Scientist: The target is a CopG family transcriptional regulator from a Bacteroidales bacterium.

Target sequence: MEKRIGTISIVIYNRAMAERVNKLISCYGDCVLARQGLPFADRGIFIITLVVEASSDKINALTGSLGRLENVEVKSILSKIKTVQS

Starting binder: GEKEELERLVKSFLEAMEKVKKRIENEEKGKKDVEEVIKEYEEGQEKAFEALEKGLEKRIKENQ

In silico complex, binder last:
Amino acid sequence: MEKRIGTISIVIYNRAMAERVNKLISCYGDCVLARQGLPFADRGIFIITLVVEASSDKINALTGSLGRLENVEVKSILSKIKTVQS
Amino acid sequence: GEKEELERLVKSFLEAMEKVKKRIENEEKGKKDVEEVIKEYEEGQEKAFEALEKGLEKRIKENQ
């Protein structure tokens, strides 16, 4: 299985969805290398940035699950560089 | 070791993103458009990630 490093931006337009997003991220916690949040509470949005190391399939599963959520937009960038397979 | 070097690259990525966040927060006092904020954040993310990628390429090259 081939792993890649990626970064994911998650834009949350509804504060109520933040718990759903955080729970989904927790399900993939073993592949999350870093996480940063940028709250724009005055504008009602939050942005979460992740750095992950996982297979393309697992990264796609995470972004796909997040993309199904209402009021959540997801963008990912995957490195061309492959890391050690496990 | 190699894990520590990856952690260092990730830390540098987060520091770059913190600078982007602070720049946006300073500009927010004069800016109003949510779409422009998101675009600026994502552009900063892309640039920070490109730097991380270059660090990974260098590390792999040095470990051969």
């Amino acid at each position: 299985m081939e792993k890649r490093i990626g970064t994911i931006s998650i834009v949350i337009y509804n504060r109520a969805m933040a718990e759903r997003v955080n729970k989904l991220i927790s399900c993939y916690g073993d592949c999350v290398l870093a996480r940063q949040g940028l709250p724009f509470a005055d504008r009602g949005i939050f942005i979460i940035t992740l750095v992950v190391e996982a297979s393309s399939d697992k990264i796609n599963a995470l972004t796909g699950s997040l993309g199904r959520l209402e009021n959540v937009e997801v963008k990912s960038i995957l490195s061309k560089i492959k890391t050690v397979q496990s | 070791g190699e894990k520590e070097e990856l952690e260092r690259l990730v830390k540098s990525f987060l520091e770059a993103m913190e600078k982007v966040k602070k720049r946006i927060e300073n500009e927010e006092k004069g800016k109003k458009d949510v779409e422009e904020v998101i675009k600026e954040y994502e552009e900063g993310q892309e640039k920070a990630f490109e730097a991380l990628e270059k660090g990974l390429e260098k590390r792999i090259k040095e470990n051969q």

Colleague: All structures and effects here come from comparing computed interfaces, not from measurement.

Scientist: The first design changes the binder by I24F, E53R and E57R. I24 touches target F40, E57 touches target I81, and E53 hydrogen-bonds to target S79 and the K80 backbone. What happens?

Colleague: It is inferior by the score. F24 and R57 keep those partners, but R53 loses both hydrogen bonds, a plausible cost.

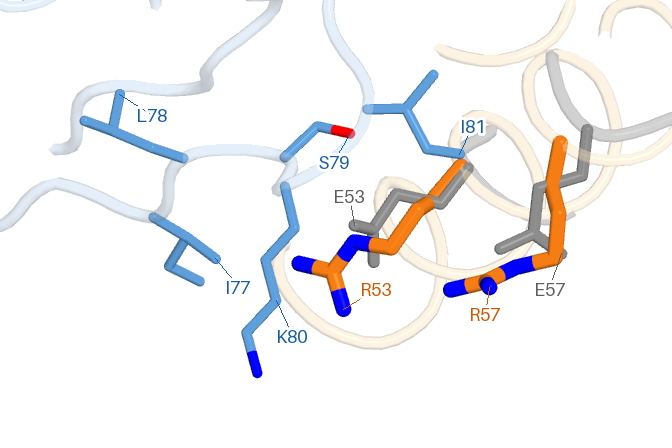
E53R and E57R near target S79, K80 and I81, with old side chains gray, new ones orange and target residues blue. Dashes in these pictures mark polar contacts in a single prediction; the discussion ignores those that don't recur across predictions.

Scientist: What about E25K, F49A and E53R? E25 has no steady contact, while F49 covers target I5, G6, T7 and I77 through S79.

Colleague: The predicted effect is strongly negative, and no reliable pose emerges. Removing that broad ring probably compounds the change at binder position 53.

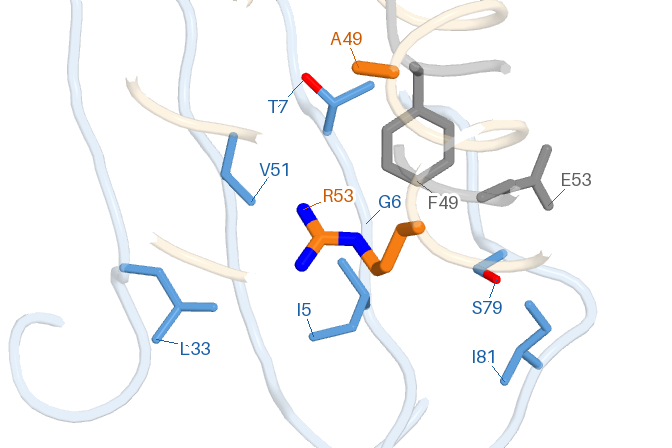
F49A and E53R, overlaid on the earlier pose, near target T7, S79 and I81.

Scientist: And K32W, V34E and E53Y? K32 grazes target R43, V34 rests on target R43 and I45, and E53 has its hydrogen bonds.

Colleague: This is predicted to be damaging. W32 gains a backbone hydrogen bond to R43, and E34 keeps only I45. Y53 lies against target S79 and I81 without hydrogen bonding, suggesting that packing cannot replace glutamate's bonds.

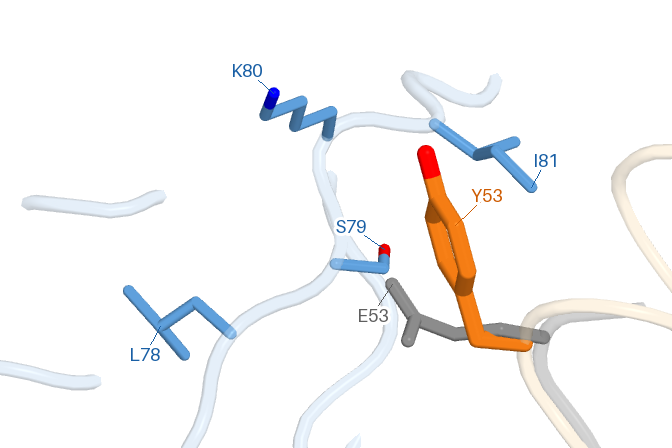
E53Y beside target S79, K80 and I81.

Scientist: Take K31Q, Y41I and F49Y. K31 makes a backbone hydrogen bond to target R43, Y41 contacts target L38 and I47 and hydrogen-bonds to T49, and F49 spans its broad patch.

Colleague: The predicted effect is negative. The bonds from binder positions 31 and 41 disappear, and Y49 retains only target I77 through S79. Any of these losses could contribute.

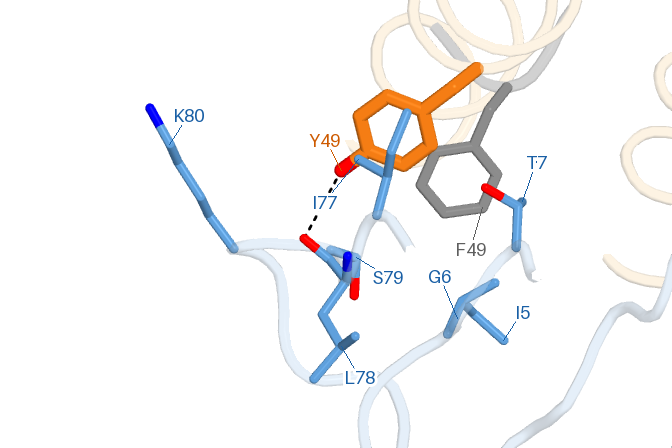
F49Y among target I5, T7, I77 and S79.

Scientist: How do L6E, M17F and Q45A fare? L6 touches target L33, M17 brushes target Q36 and T49, and Q45 hydrogen-bonds to target T7 and S9.

Colleague: They are far inferior by the score. F17 reaches T49, but A45 hardly meets the target. E6 also sits near the target's E53, where like charges probably repel.

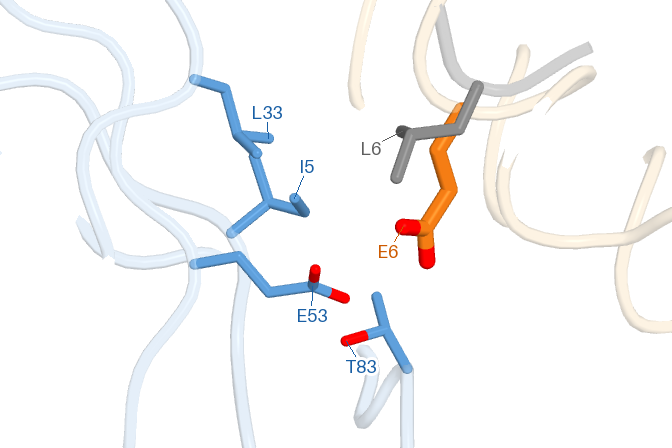
L6E near target I5, L33 and E53.

Scientist: Consider F13E, M17K and Y41S. F13 lies over target T7, T49 and V51, and both M17 and Y41 also reach T49.

Colleague: The combination is predicted to be very damaging, leaving the pose uncertain. Two rings vanish and two charges arrive, which probably suits this largely nonpolar strand surface poorly.

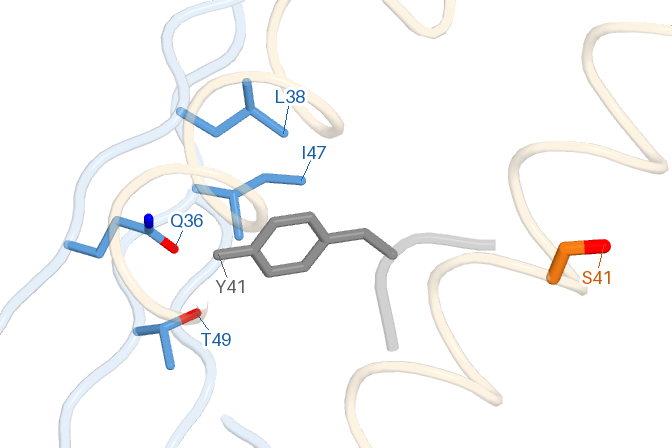
Y41S, overlaid on the earlier pose, near target L38, I47 and T49.

Scientist: What of K32A, I38L and Y41E? K32 skims target R43, I38 meets target V11, Y13 and I45, and Y41 bonds to target T49.

Colleague: The design is inferior by the score. A32 gains a backbone bond to R43, and L38 now meets target V11 and I47. E41 preserves tyrosine's contacts, but a charge beside hydrophobic residues may be costly.

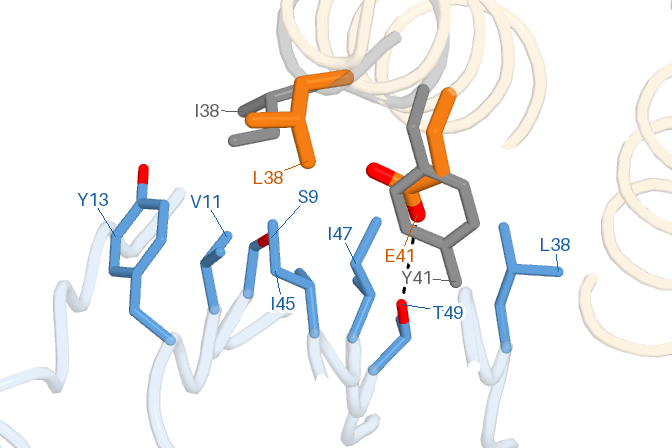
Y41E and I38L near target V11, I47 and T49.

Scientist: Suppose we make L6V, D33F and E42I. L6 touches target L33, D33 has no steady partner, and E42 grazes target S9 and K75.

Colleague: The predicted effect is sharply negative, with no dependable pose. The few original contacts do not explain so large a drop.

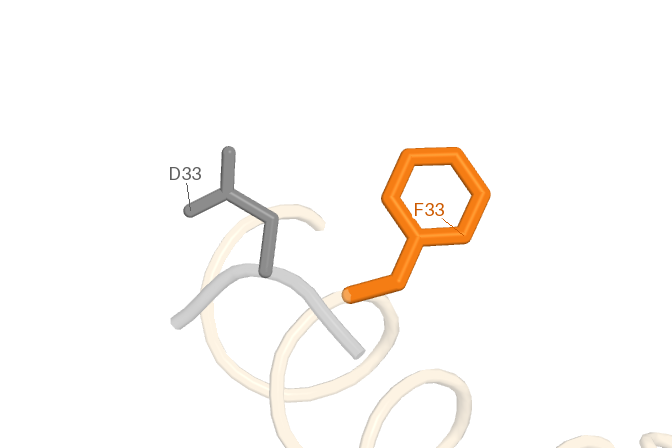
D33F, overlaid on the earlier pose, with no target residue close enough to draw.

Scientist: How about V10I, K31Y and Q45F? V10 touches target L33, K31 bonds through its backbone to target R43, and Q45 bonds to target T7 and S9.

Colleague: This is superior by the score and becomes the working design. I10 adds target V51, while Y31 has no steady contact. F45 spreads across target T7, I8, S9, T49, K75 and I77. Broader nonpolar packing probably outweighs the lost hydrogen bonds, though no change is isolated.

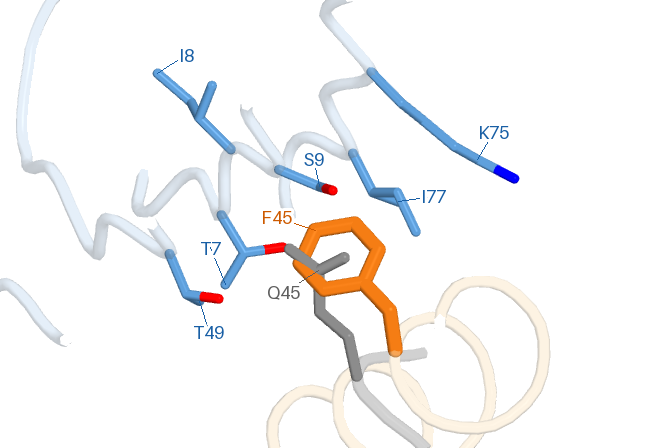
Q45F among target T7, S9, T49 and I77.

Scientist: From there, what do E42S, F45A and E53D do? E42 brushes target K75, F45 covers that patch, and E53 bonds to target S79 and K80.

Colleague: They are predicted to be highly damaging. S42 has no steady partner, and A45 only grazes target S9, probably leaving a gap. The shorter D53 holds S79 but misses the K80 backbone.

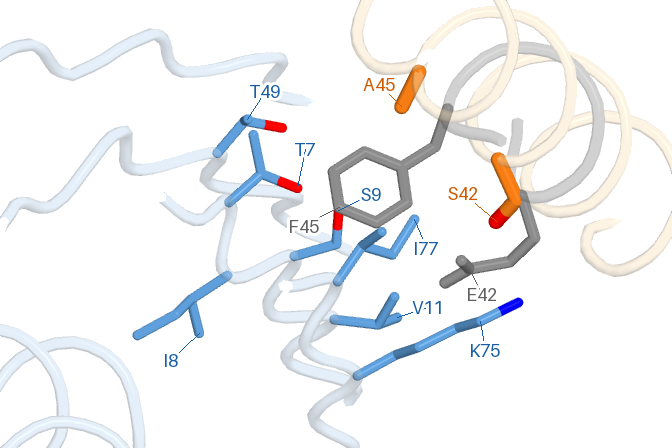
F45A and E42S near target T7, S9 and K75.

Scientist: And K3Y, F13E and E18D? K3 skims target S86, E18 skims target Q36 and L38, and F13 covers target T7, T49 and V51.

Colleague: The result is far inferior by the score, without a trustworthy pose. F13E is the likeliest cause, since it swaps a well-packed ring for a charge.

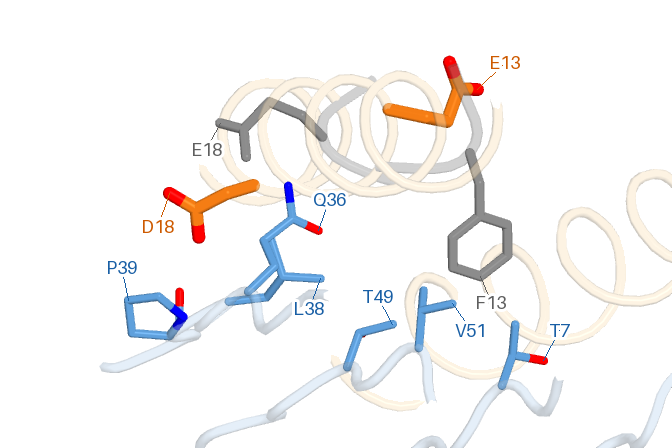
F13E and E18D, overlaid on the earlier pose, near target T7, Q36 and V51.

Scientist: What follows from K3E, F45I and E57F? K3 is marginal, F45 spans its patch, and E57 touches target I81.

Colleague: The predicted effect is negative. E3 has no steady contact, and F57 keeps I81. I45 reaches only target T7 and T49, so being hydrophobic seems insufficient without the ring's breadth.

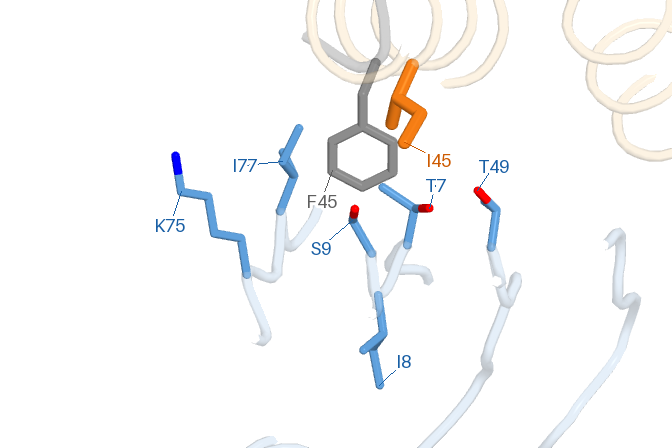
F45I near target T7, T49 and I77.

Scientist: Take E2P, V37I and I60A. E2 has no steady contact, V37 meets target F40 and R43, and I60 meets target I81.

Colleague: This is predicted to be advantageous, making it the working design. P2 stays clear, I37 keeps both partners, and A60 mostly releases I81, which binder L56 now touches. Binder E18 regains a hydrogen bond to target Q36. Isoleucine may fit more snugly, but the contacts give no clear explanation.

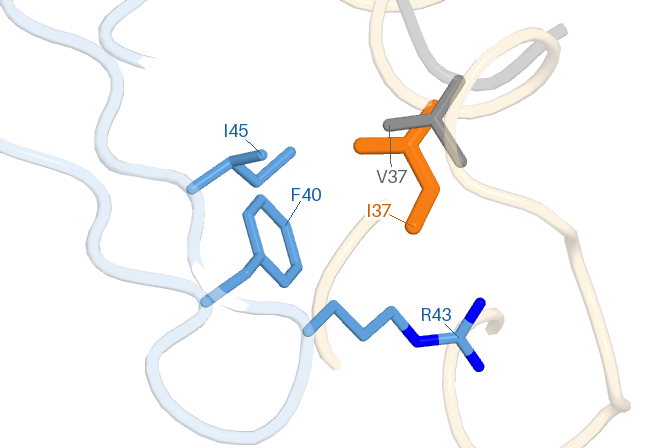
V37I beside target F40, R43 and I45.

Scientist: What about F13Y, E25D and L56R? F13 sits on target T7, T49 and V51, E25 on target L38, and L56 on target I5 and I81.

Colleague: The predicted effect is strongly negative, and the pose is unresolved. A hydroxyl may fit poorly at binder position 13, or arginine may be unsuited to the two isoleucines.

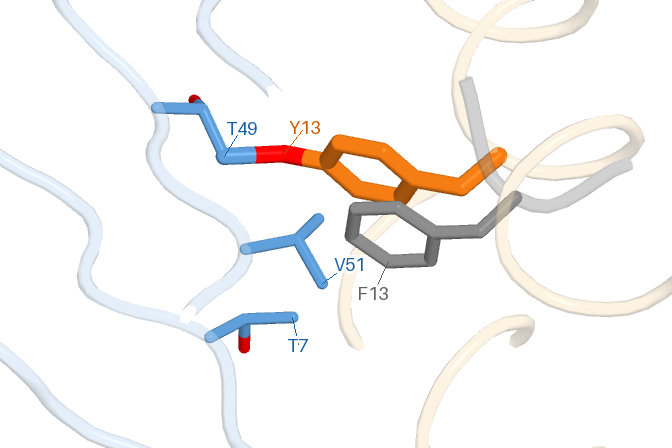
F13Y, overlaid on the earlier pose, near target T7, T49 and V51.

Scientist: And D33Y, V34E and F45Q? D33 grazes target R43, V34 contacts target R43 and I45, and F45 covers the strands around target T7.

Colleague: That is inferior by the score. Y33 remains marginal, and E34 keeps only I45. Q45 hydrogen-bonds to T7 but covers much less, again suggesting a preference for the ring.

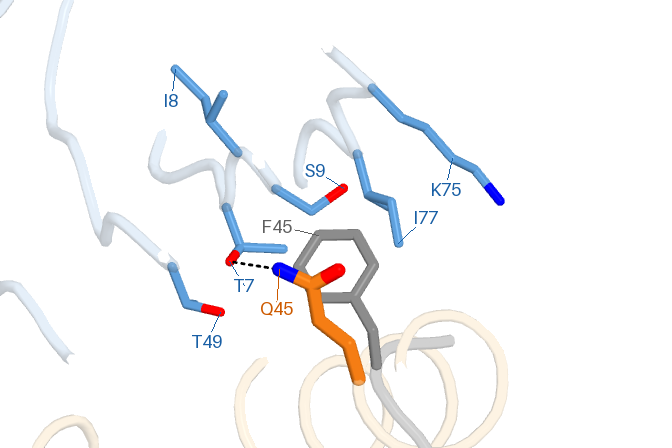
F45Q near target T7, S9 and I77.

Scientist: Consider E25L, V34P and E42S. E25 touches target L38, V34 touches target R43 and I45, and E42 brushes target S9 and V11.

Colleague: They are predicted to be tolerated, scoring about level, so the working design stays. L25 shifts to target F40, P34 largely withdraws, and S42 hydrogen-bonds to target K75. Either valine's packing is dispensable or the gains offset its loss.

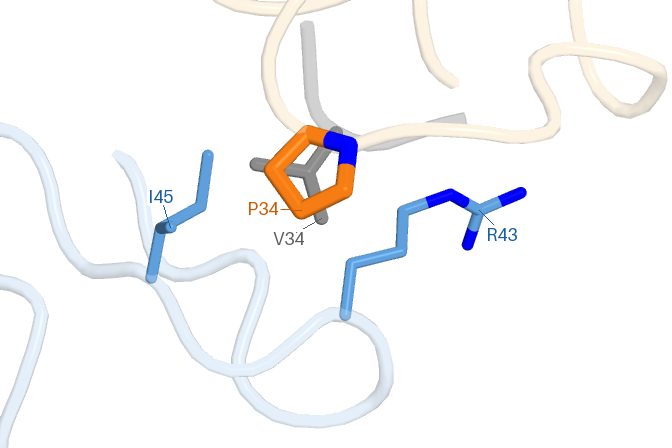
V34P beside target R43 and I45.

Scientist: How do L14A, V34I and E53A compare? L14 rests on target A34 and bonds through its backbone to Q36, while V34 and E53 have their usual partners.

Colleague: They are far inferior by the score. I34 keeps valine's contacts, but A14 retains only the backbone bond and A53 has no steady contact. The two truncations are the probable cause.

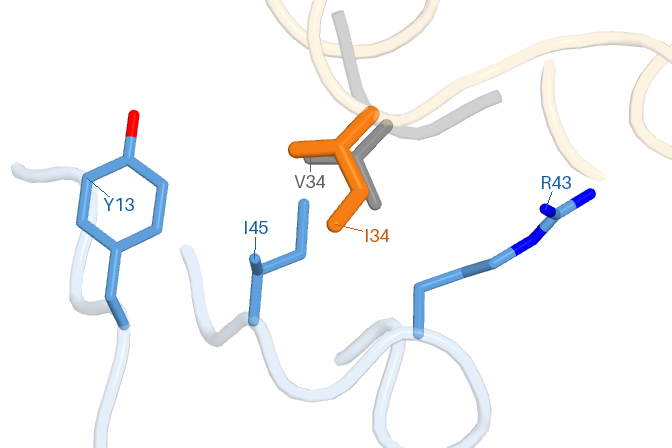
V34I near target Y13, R43 and I45.

Scientist: What of L6K, K21V and I37Q? L6 touches target I5, K21 meets target L38 and bonds to the G37 backbone, and I37 meets target F40 and R43.

Colleague: The predicted effect is negative. K6 forms a salt bridge with the target's E53, Q37 hydrogen-bonds to R43, and V21 touches target L38 and P39. These gains apparently cannot repay the lost I5 and F40 packing and hydrogen bonds to target G37 and Q36.

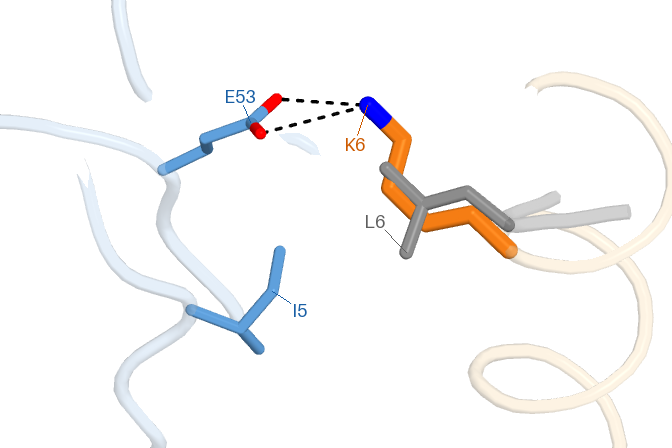
L6K near target I5 and E53.

Scientist: And I10R, M17I and L56F? I10 lies against target L33 and V51, M17 skims target Q36 and T49, and L56 meets target I5 and I81.

Colleague: This is predicted to be severely damaging, with no convincing pose. Arginine against a hydrophobic patch is one suspect, and crowding by F56 is another.

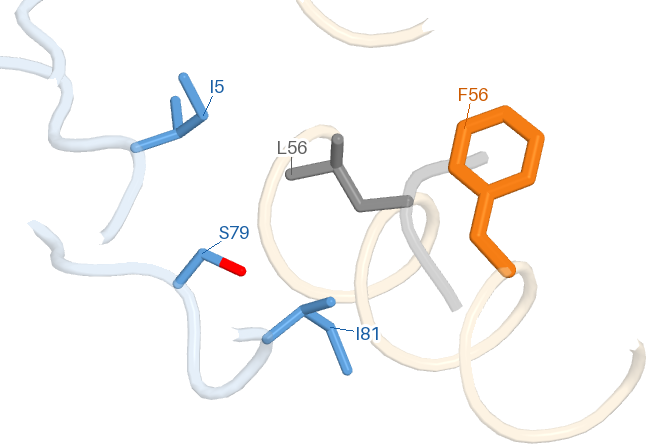
L56F, overlaid on the earlier pose, near target I5, S79 and I81.

Scientist: Which design is best overall?

Colleague: The one carrying E2P, V10I, K31Y, V37I, Q45F and I60A, which is superior to the start by the score and has a confidently predicted interface.

Final binder: GPKEELERLIKSFLEAMEKVKKRIENEEKGYKDVEEIIKEYEEGFEKAFEALEKGLEKRAKENQ

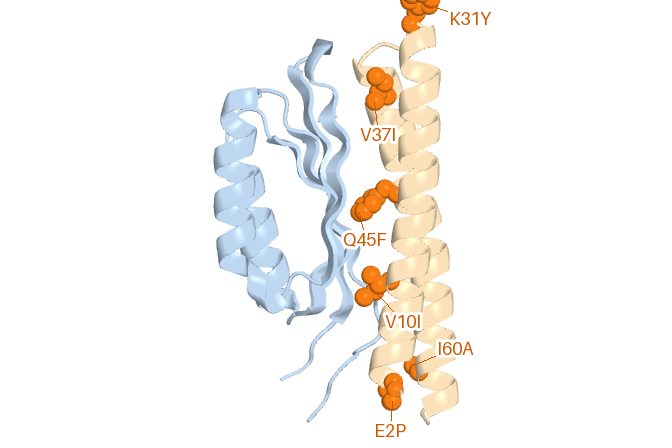
The final complex, with the target pale blue, the binder pale orange and changed side chains as orange spheres.

Scientist: What does this target want from a binder?

Colleague: The predictions favor phenylalanines at binder positions 13, 45 and 49, covering the strand surface around target T7, T49, V51 and I77. Aliphatic residues at binder positions 6, 10, 14, 37 and 56 suit the surrounding hydrophobic patches. Binder Y41 combines packing with a hydrogen bond to target T49, and binder E53 has the reach and acceptor groups for target S79 and the K80 backbone.

Because the changes come in groups, these preferences are inferences. They argue against shrinking the rings, putting charges on hydrophobic patches, replacing binder E53, or giving up packing for an isolated polar contact.